The target was an HTH-type transcriptional regulator from the TACK group.

Target sequence: MQSQSSIEEGKNIKKPQKAGIFEENGVLYVNGDEYIIRVTSALANSTRLFILKYIKEHESDVGEIADLIKQSKANASAQIKKLEEAGLIRTTYKPGQRGVKKITVSNVKQIVINLE

Starting binder, a nanobody numbered sequentially along its chain: QVQLQESGGGLVQAGDSLRLSCAASGRNFSFYIMGWFRQAPGKEREFVAASLLNTYYADSVKGRFTISRNNAKNTVYLQMNSLKPEDTAVYYCVAIEAKKKDSPSDPSDYQYWGQGTQVTVSS

Predicted structure:
């Protein structure tokens, strides 16, 4: 028979229950080696870090990001995809001049990596 | 109300080093191309270096000059090593929103120019 096992009081430490990338209130919680590597690899590039910081202040489409970093739309899209797969940004759709426009946004302010 | 203020110019001998600074104010310049042009007497403005994600250099200064920046201070620096008399010029700090400029070496359309700082390199 199990007794109460929760140890939550007086601390803000979250115990990971699943491997994955989880976002809550601007904090990205990263559990498990595969996901830790994915998130840290996405950030270990000056171009992707620059894009992330820009997107936090400016909702942006792929064309705008390509212009910003002085690279092709294909390269910009690949960088955005790596950030998105790491949960650092997401895409949404808004009305544009020719229908809907795919834009990137990010609310992530802090990343917590759990090594256990 | 945007201002670019250069400093660090002076008179040095050939082979010496000098470090220029450009302090920018009036907005966040993190997403701006910042750089340097120079103008010798009687000549047109010449590209020297620019910084965003990558650094860009005129062929005449590659290997001798290094541009760097500190976005927290809105400041860009130009480390000039192995100076030559041909480097004598007024050095101007420049800035433009990165998304608005295709080629940093083109003097056209830079939004902001500083007042300049004199660099003189004697033989």
């Amino acid at each position: 028979m199990q007794s109460q096992s929760s140890i939550e009081e007086g601390k803000n430490i979250k115990k990971p229950q699943k491997a994955g990338i989880f976002e809550e209130n601007g904090v990205l919680y990263v559990n498990g080696d595969e996901y830790i590597i994915r998130v840290t690899s996405a950030l270990a590039n000056s171009t992707r870090l620059f894009i992330l910081k820009y997107i936090k202040e400016h909702e942006s489409d792929v064309g705008e990001i390509a212009d910003l970093i002085k690279q092709s739309k294909a390269n910009a899209s690949a960088q955005i995809k790596k950030l998105e797969e790491a949960g650092l940004i997401r895409t949404t759709y808004k009305p544009g001049q020719r229908g809907v426009k795919k834009i990137t946004v990010s609310n992530v302010k802090q990343i917590v990596i759990n090594l256990e | 109300q945007v201002q670019l203020q250069e400093s660090g110019g002076g008179l040095v001998q050939a082979g010496d080093s000098l470090r220029l600074s450009c302090a920018a104010s009036g907005r966040n310049f993190s997403f701006y191309i910042m750089g340097w042009f120079r103008q010798a007497p009687g000549k047109e403005r010449e590209f020297v270096a620019a910084s965003l994600l990558n650094t860009y250099y005129a062929d005449s200064v590659k290997g001798r000059f290094t541009i760097s920046r500190n976005n927290a201070k809105n400041t860009v620096y130009l480390q000039m090593n192995s100076l030559k008399p041909e480097d004598t010029a007024v050095y101007y700090c420049v800035a433009i929103e990165a998304k608005k400029k295709d080629s940093p070496s083109d003097p056209s359309d830079y939004q902001y120019w500083g007042q300049g700082t004199q660099v003189t390199v004697s033989s």

All structures and binding effects described here were predicted by computation, not measured in a laboratory.

## Mutant 1: S30Y/N54Q/D102Y

Carrying S30Y/N54Q/D102Y, the nanobody was predicted to bind more strongly than the starting design, and it became the reference, the design that later mutants had to beat. In CDR1, S30 had only grazed the target's F50, whereas Y30 packed against both F50 and K53. In CDR2, N54 had made no steady contact, and Q54 brushed the target's I69 and K70. In CDR3, Y102 settled against K70, which D102 had hardly reached.

The pose also shifted: the binder's F31 gained the target's E57, while its A98 and K101 lost their backbone hydrogen bonds to K70. Broad aromatic rings probably covered more surface than the small polar groups they replaced, but no single swap could be credited.

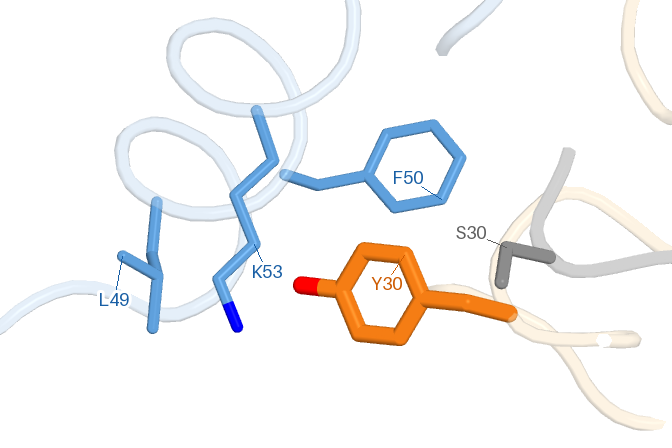
S30Y beside target L49, F50 and K53, with the old side chain gray, the new one orange and the target's residues blue. In every panel, a dashed line is a polar contact in that particular model; some don't hold up in repeat predictions, and the text doesn't count them.

## Mutant 2: Y30D/L52M/Y102Q

With Y30D/L52M/Y102Q, modelled binding was looser, and the reference stayed. The binder's Y30 and L52 (CDR2) had both rested on the target's F50, and its Y102 on K70. The mutant had no reliable pose from which to read new contacts. Trading rings for a carboxylate and an amide plausibly cost nonpolar contact, though the methionine's share was unknown.

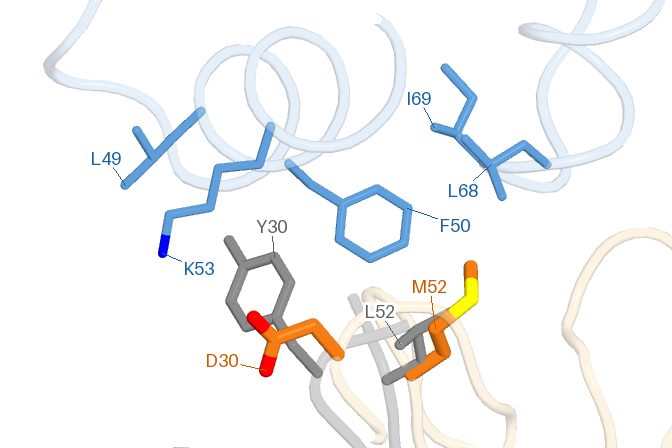
L52M and Y30D with target L49, F50, K53, L68 and I69.

## Mutant 3: Y30L/L53N/Y102W

For Y30L/L53N/Y102W, the predicted binding outlook was strongly negative, and the swaps were dropped. In the reference, the binder's L53 in CDR2 lay against the target's T47, F50 and I69, a largely hydrophobic patch that a polar asparagine would be expected to suit poorly. However, both tyrosine contacts were altered too, and the mutant could not be placed with confidence, so the cause remained open.

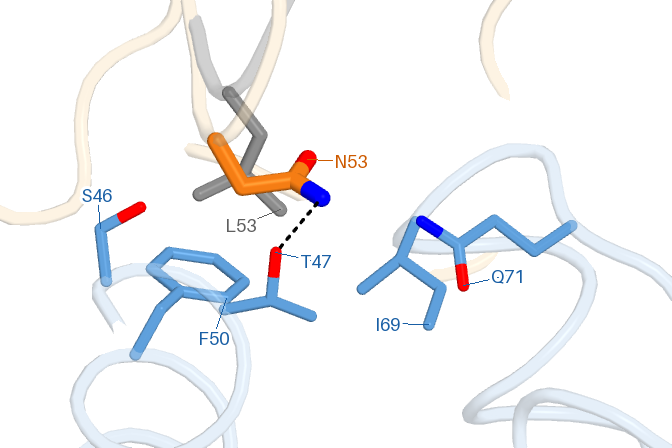
L53N with target S46, T47, F50, I69 and Q71.

## Mutant 4: K101T

Once K101T went in, the reference was outperformed in predicted binding, and this mutant took its place. K101 in CDR3 had made only glancing contact with the target's D67, and T101 made no steady contact at all. The gains appeared nearby, where the binder's A98 and K100 formed backbone hydrogen bonds to the target's K70. A shorter, uncharged side chain may have let the loop sit better, showing how a swap can act through its neighbors.

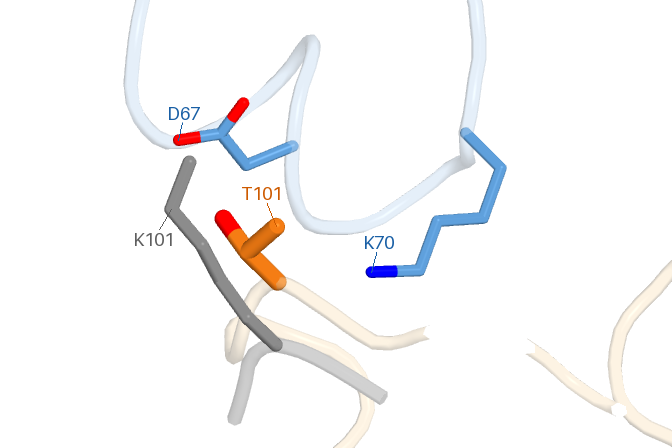
K101T with target D67 and K70.

## Mutant 5: A98I

The bottom line on A98I was much poorer computed binding, so it was not kept. The isoleucine in CDR3 packed against the target's F50 and L68, a sensible chemical match. Yet position 98 lost its backbone hydrogen bond to the target's K70, as did the binder's K100, which now lay against the target's E64. In this version of the loop, the added packing apparently did not pay for the rearrangement.

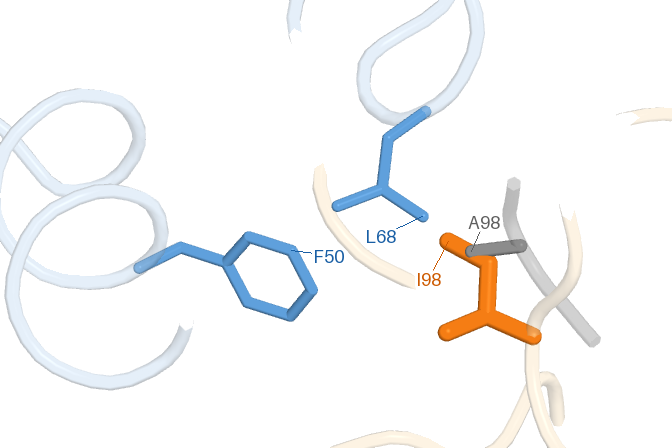
A98I with target F50 and L68.

## Mutant 6: Y30M

With Y30M, predicted binding deteriorated sharply relative to the reference, which was retained. The binder's Y30 had spanned the target's F50 and K53, and with methionine no convincing pose emerged. This lone swap suggested that hydrophobicity was not enough here. A flat, rigid ring can lie against both a phenylalanine and the hydrocarbon stem of a lysine in a way that a flexible chain may not.

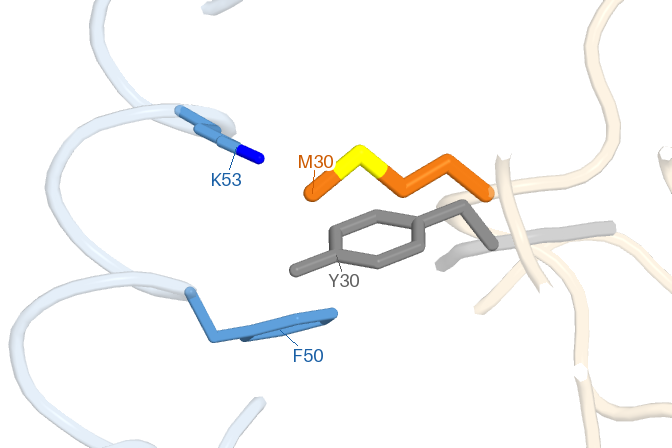
Y30M with target F50 and K53.

## Mutant 7: Y30S

Carrying Y30S, the nanobody was probably a far weaker binder than the reference, and the tyrosine stayed. Restoring the original serine removed the ring that had covered the target's F50 and K53, and left the pose uncertain. Serine kept a hydroxyl but had little reach. Together with the methionine result, this implied that the reference depended on the ring at position 30.

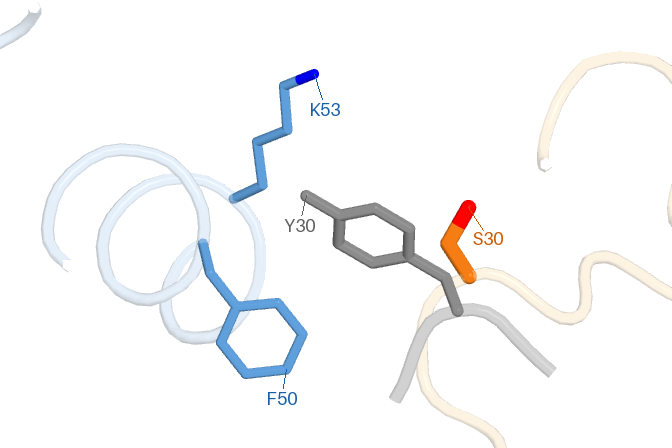
Y30S with target F50 and K53.

## Mutant 8: A98I/K99R/K100M

As for A98I/K99R/K100M, the mutant was predicted to bind much more loosely and was set aside. In the reference, the backbones of the binder's A98 and K100 had hydrogen-bonded to the target's K70, while K99 had skimmed the target's Y54, D67, L68 and K70. No dependable pose was found after the swaps. Changing three consecutive CDR3 residues may have unsettled the loop, but their effects could not be separated.

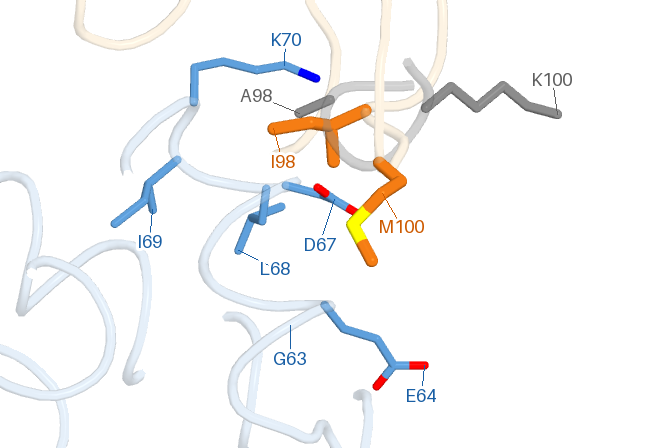
A98I and K100M, laid onto the earlier design's pose, with target G63, E64, D67, L68, I69 and K70.

## Mutant 9: A98I/K100M/T101G

For A98I/K100M/T101G, the computed binding outlook was positive, and this became the reference. Positions 98 and 100 gave up their backbone hydrogen bonds to the target's K70. Instead, I98 packed against the target's F50, Y54 and L68, and M100 against E64 and D67. G101 made a backbone hydrogen bond to D67, where T101 had lacked any steady contact. Elsewhere, the binder's Q54 hydrogen-bonded to the backbone of K70, and its Y102 both packed on L68 and bonded to that residue's backbone.

The isoleucine that had hurt on its own was thus part of a favorable combination. Glycine can adopt backbone angles that threonine cannot, and may have let the loop accommodate the new packing. Still, this mutant differed from the previous one at both 99 and 101, so the glycine's role was not isolated.

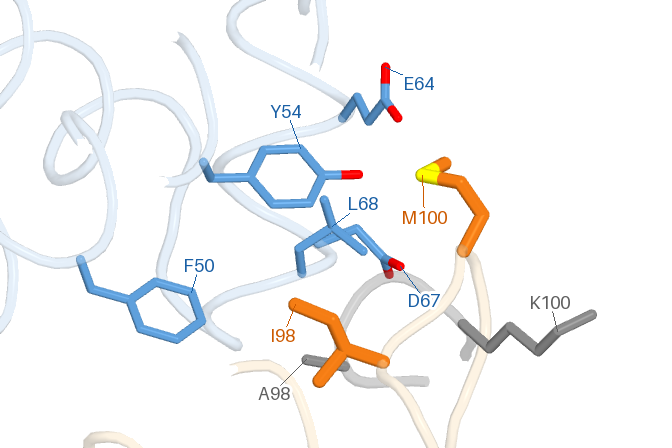
A98I and K100M with target F50, Y54, E64, D67 and L68.

## Mutant 10: K99R

When K99R went in, the reference was roughly matched in predicted binding, and the lysine was kept. Both side chains only brushed the target's D67 and L68. Exchanging one long, positive residue for another apparently mattered little in this loop. That hinted that arginine alone had not caused the drop in mutant 8, although its neighbors there were different.

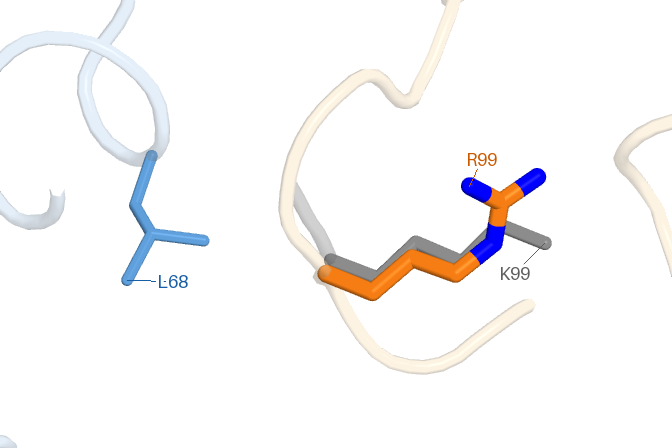
K99R with target L68.

## Mutant 11: N28G

N28G came down to much poorer predicted binding and was discarded. Neither asparagine nor glycine at this CDR1 position touched the target steadily, so the contacts offered no explanation. One possibility was that glycine loosened the loop that presented the binder's Y30 and F31.

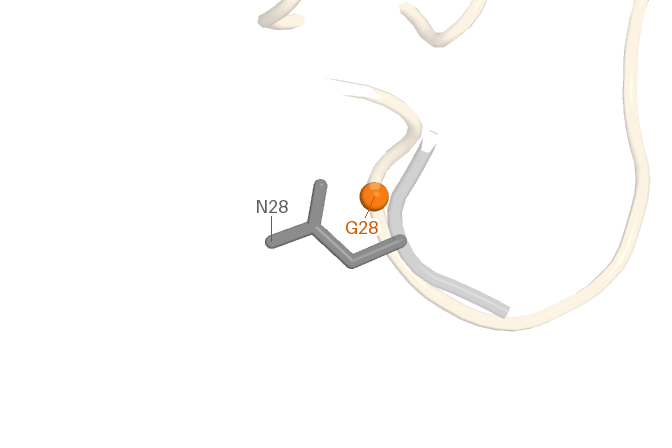
N28G, with no target residue close enough to be drawn.

## Mutant 12: F31N/L53R/M100I

Under F31N/L53R/M100I, modelled binding deteriorated severely, leaving the reference in place. The binder's F31 had packed against the target's F50, K53, Y54 and E57, its L53 against T47, F50 and I69, and its M100 against E64 and D67. The mutant had no trustworthy pose. Putting polar and charged groups around F50 was a plausible cause, but the branched isoleucine at 100 could also have contributed.

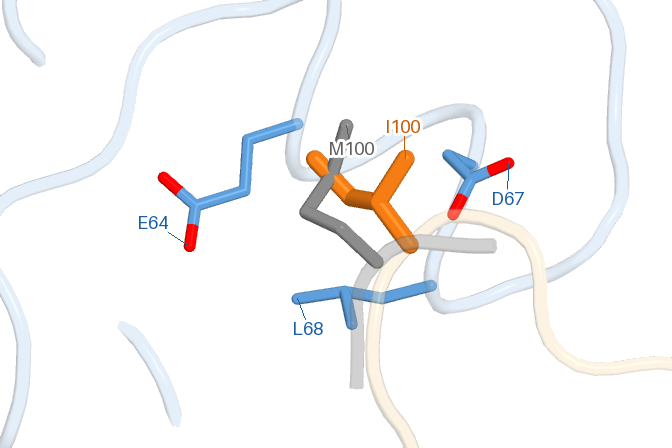
M100I, laid onto the earlier design's pose, with target E64, D67 and L68.

## Mutant 13: L53F/G101D/Y102I

Carrying L53F/G101D/Y102I, the nanobody was expected to bind far more weakly, and none of the swaps was adopted. F53 kept the leucine's contacts and also reached the target's S46. D101 kept the backbone hydrogen bond to the target's D67 but brought a like charge close to it. I102 retained a backbone hydrogen bond to K70 while losing the tyrosine's packing on L68 and K70 and its bond to the L68 backbone.

In addition, the binder's Y30 came off the target's F50, and its Q54 lost hydrogen bonds to the backbone of I69 and K70. Repulsion, the missing ring and a bulkier residue at 53 could each have played a part.

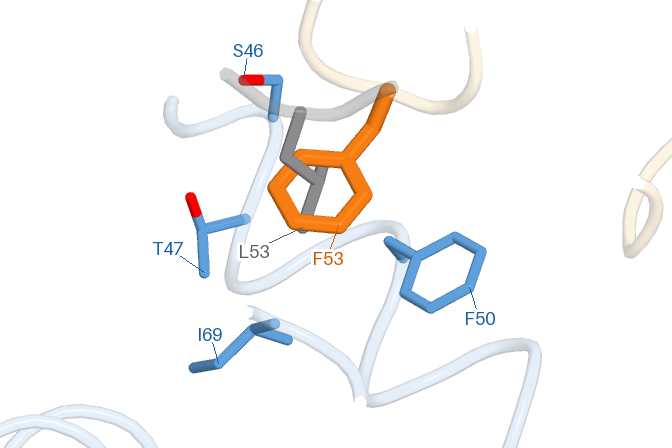
L53F with target S46, T47, F50 and I69.

## Mutant 14: K99Y

With K99Y, computed binding was far looser, and the reference stood. The binder's K99 had touched the target's D67 and L68 only lightly, yet tyrosine left the complex without a credible pose. Such light contacts did not explain the loss. Since arginine had been tolerated, a flexible, positive side chain may have suited the loop or the acidic surface nearby.

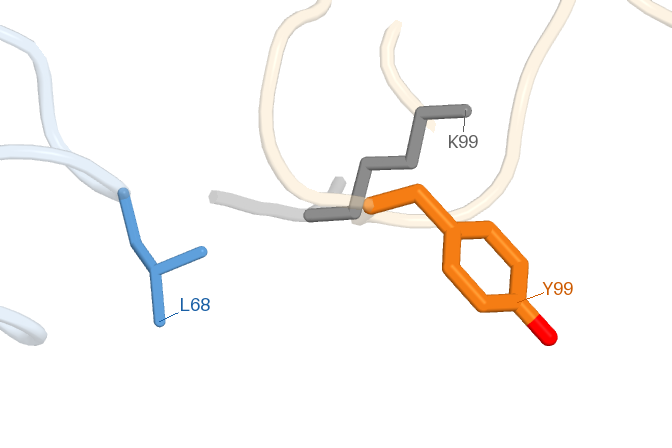
K99Y, laid onto the earlier design's pose, with target L68.

## Mutant 15: G101D

The predicted binding outlook for G101D was negative, so the glycine remained. The backbone hydrogen bond to the target's D67 survived, but the new carboxylate sat close to that of D67. Repulsion was the likely cost, perhaps along with lost backbone freedom. The drop was smaller than in mutant 13, suggesting that L53F, Y102I or both had added to the damage there.

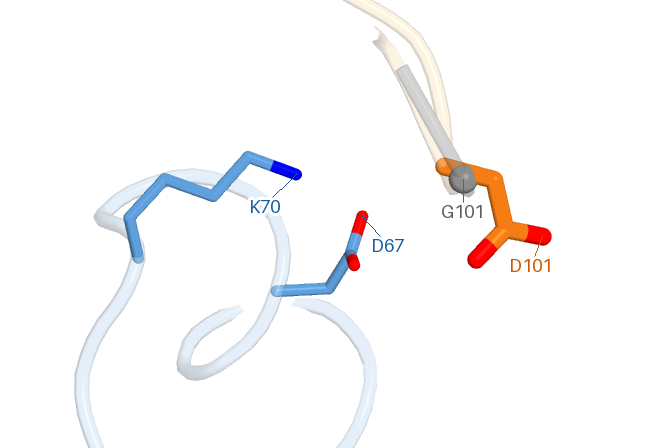
G101D with target D67 and K70.

## Mutant 16: K99P

After K99P went in, the reference remained by far the better predicted binder and was kept. The lysine's faint contacts with the target's D67 and L68 gave way to an unresolved pose. Proline restricts the backbone and lacks an amide hydrogen, which could have distorted CDR3. Like tyrosine, it also removed the positive charge that arginine had preserved.

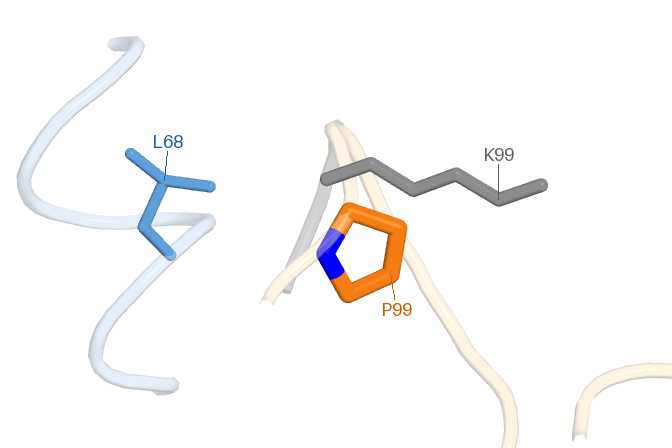
K99P, laid onto the earlier design's pose, with target L68.

## Mutant 17: I96L

The bottom line on I96L was improved predicted binding, and it became the reference. Neither residue, near the base of CDR3, made steady contact with the target, so the contacts did not account for the gain. Moving the side chain's branch away from the backbone may have helped the loop settle.

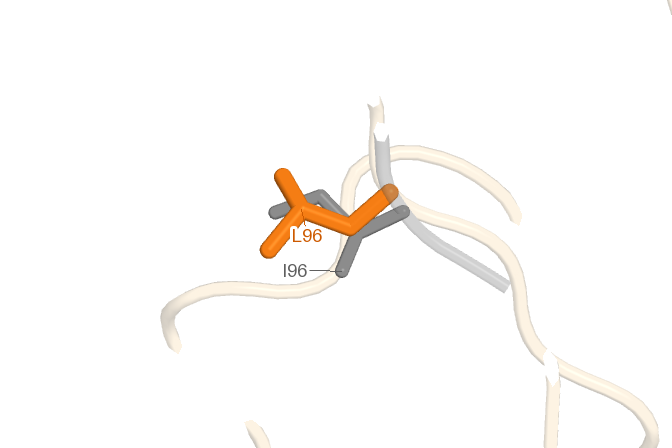
I96L, with no target residue close enough to be drawn.

## What the predictions favored

The best design was mutant 17, which carried S30Y/N54Q/I96L/A98I/K100M/K101G/D102Y relative to the start. It was predicted to bind far better than the starting nanobody, with moderate confidence in the modelled interface.

Final sequence: QVQLQESGGGLVQAGDSLRLSCAASGRNFYFYIMGWFRQAPGKEREFVAASLLQTYYADSVKGRFTISRNNAKNTVYLQMNSLKPEDTAVYYCVALEIKMGYSPSDPSDYQYWGQGTQVTVSS

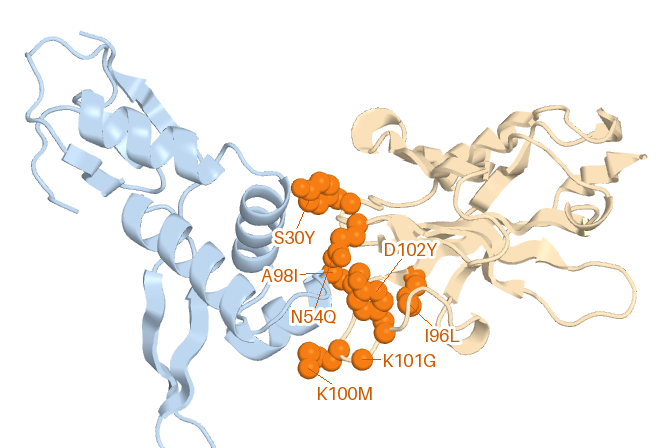
The whole final complex, with the target pale blue, the binder pale orange and the side chains that differ from the start as orange spheres.

The predictions favored aromatic and aliphatic cover for the target's helical surface around F50, supplied by the binder's Y30, F31, L52, L53 and I98. Y30 and F31 also lay against K53, and F31 extended to Y54, E57 and H58. The case for a ring was clearest at 30, whereas 31, 52 and 53 were only ever changed alongside other positions.

Along the target's stretch from E64 to K70, they favored packing combined with backbone hydrogen bonds. The binder's Q54 bonded to the backbone of I69, M100 lay on E64 and D67, G101 bonded to D67, and Y102 engaged L68 and K70. I98 was favorable only in the company of M100 and G101. Among positions with little or no contact, the predictions preferred asparagine at 28, leucine at 96, and lysine or arginine at 99.

The choices to avoid, by these predictions, were losing the ring at 30, placing an acidic side chain at 101 beside the target's D67, and putting glycine at 28 or tyrosine or proline at 99. Polar or charged replacements in the hydrophobic cover over F50 also looked unfavorable, though most of that evidence came from combined swaps.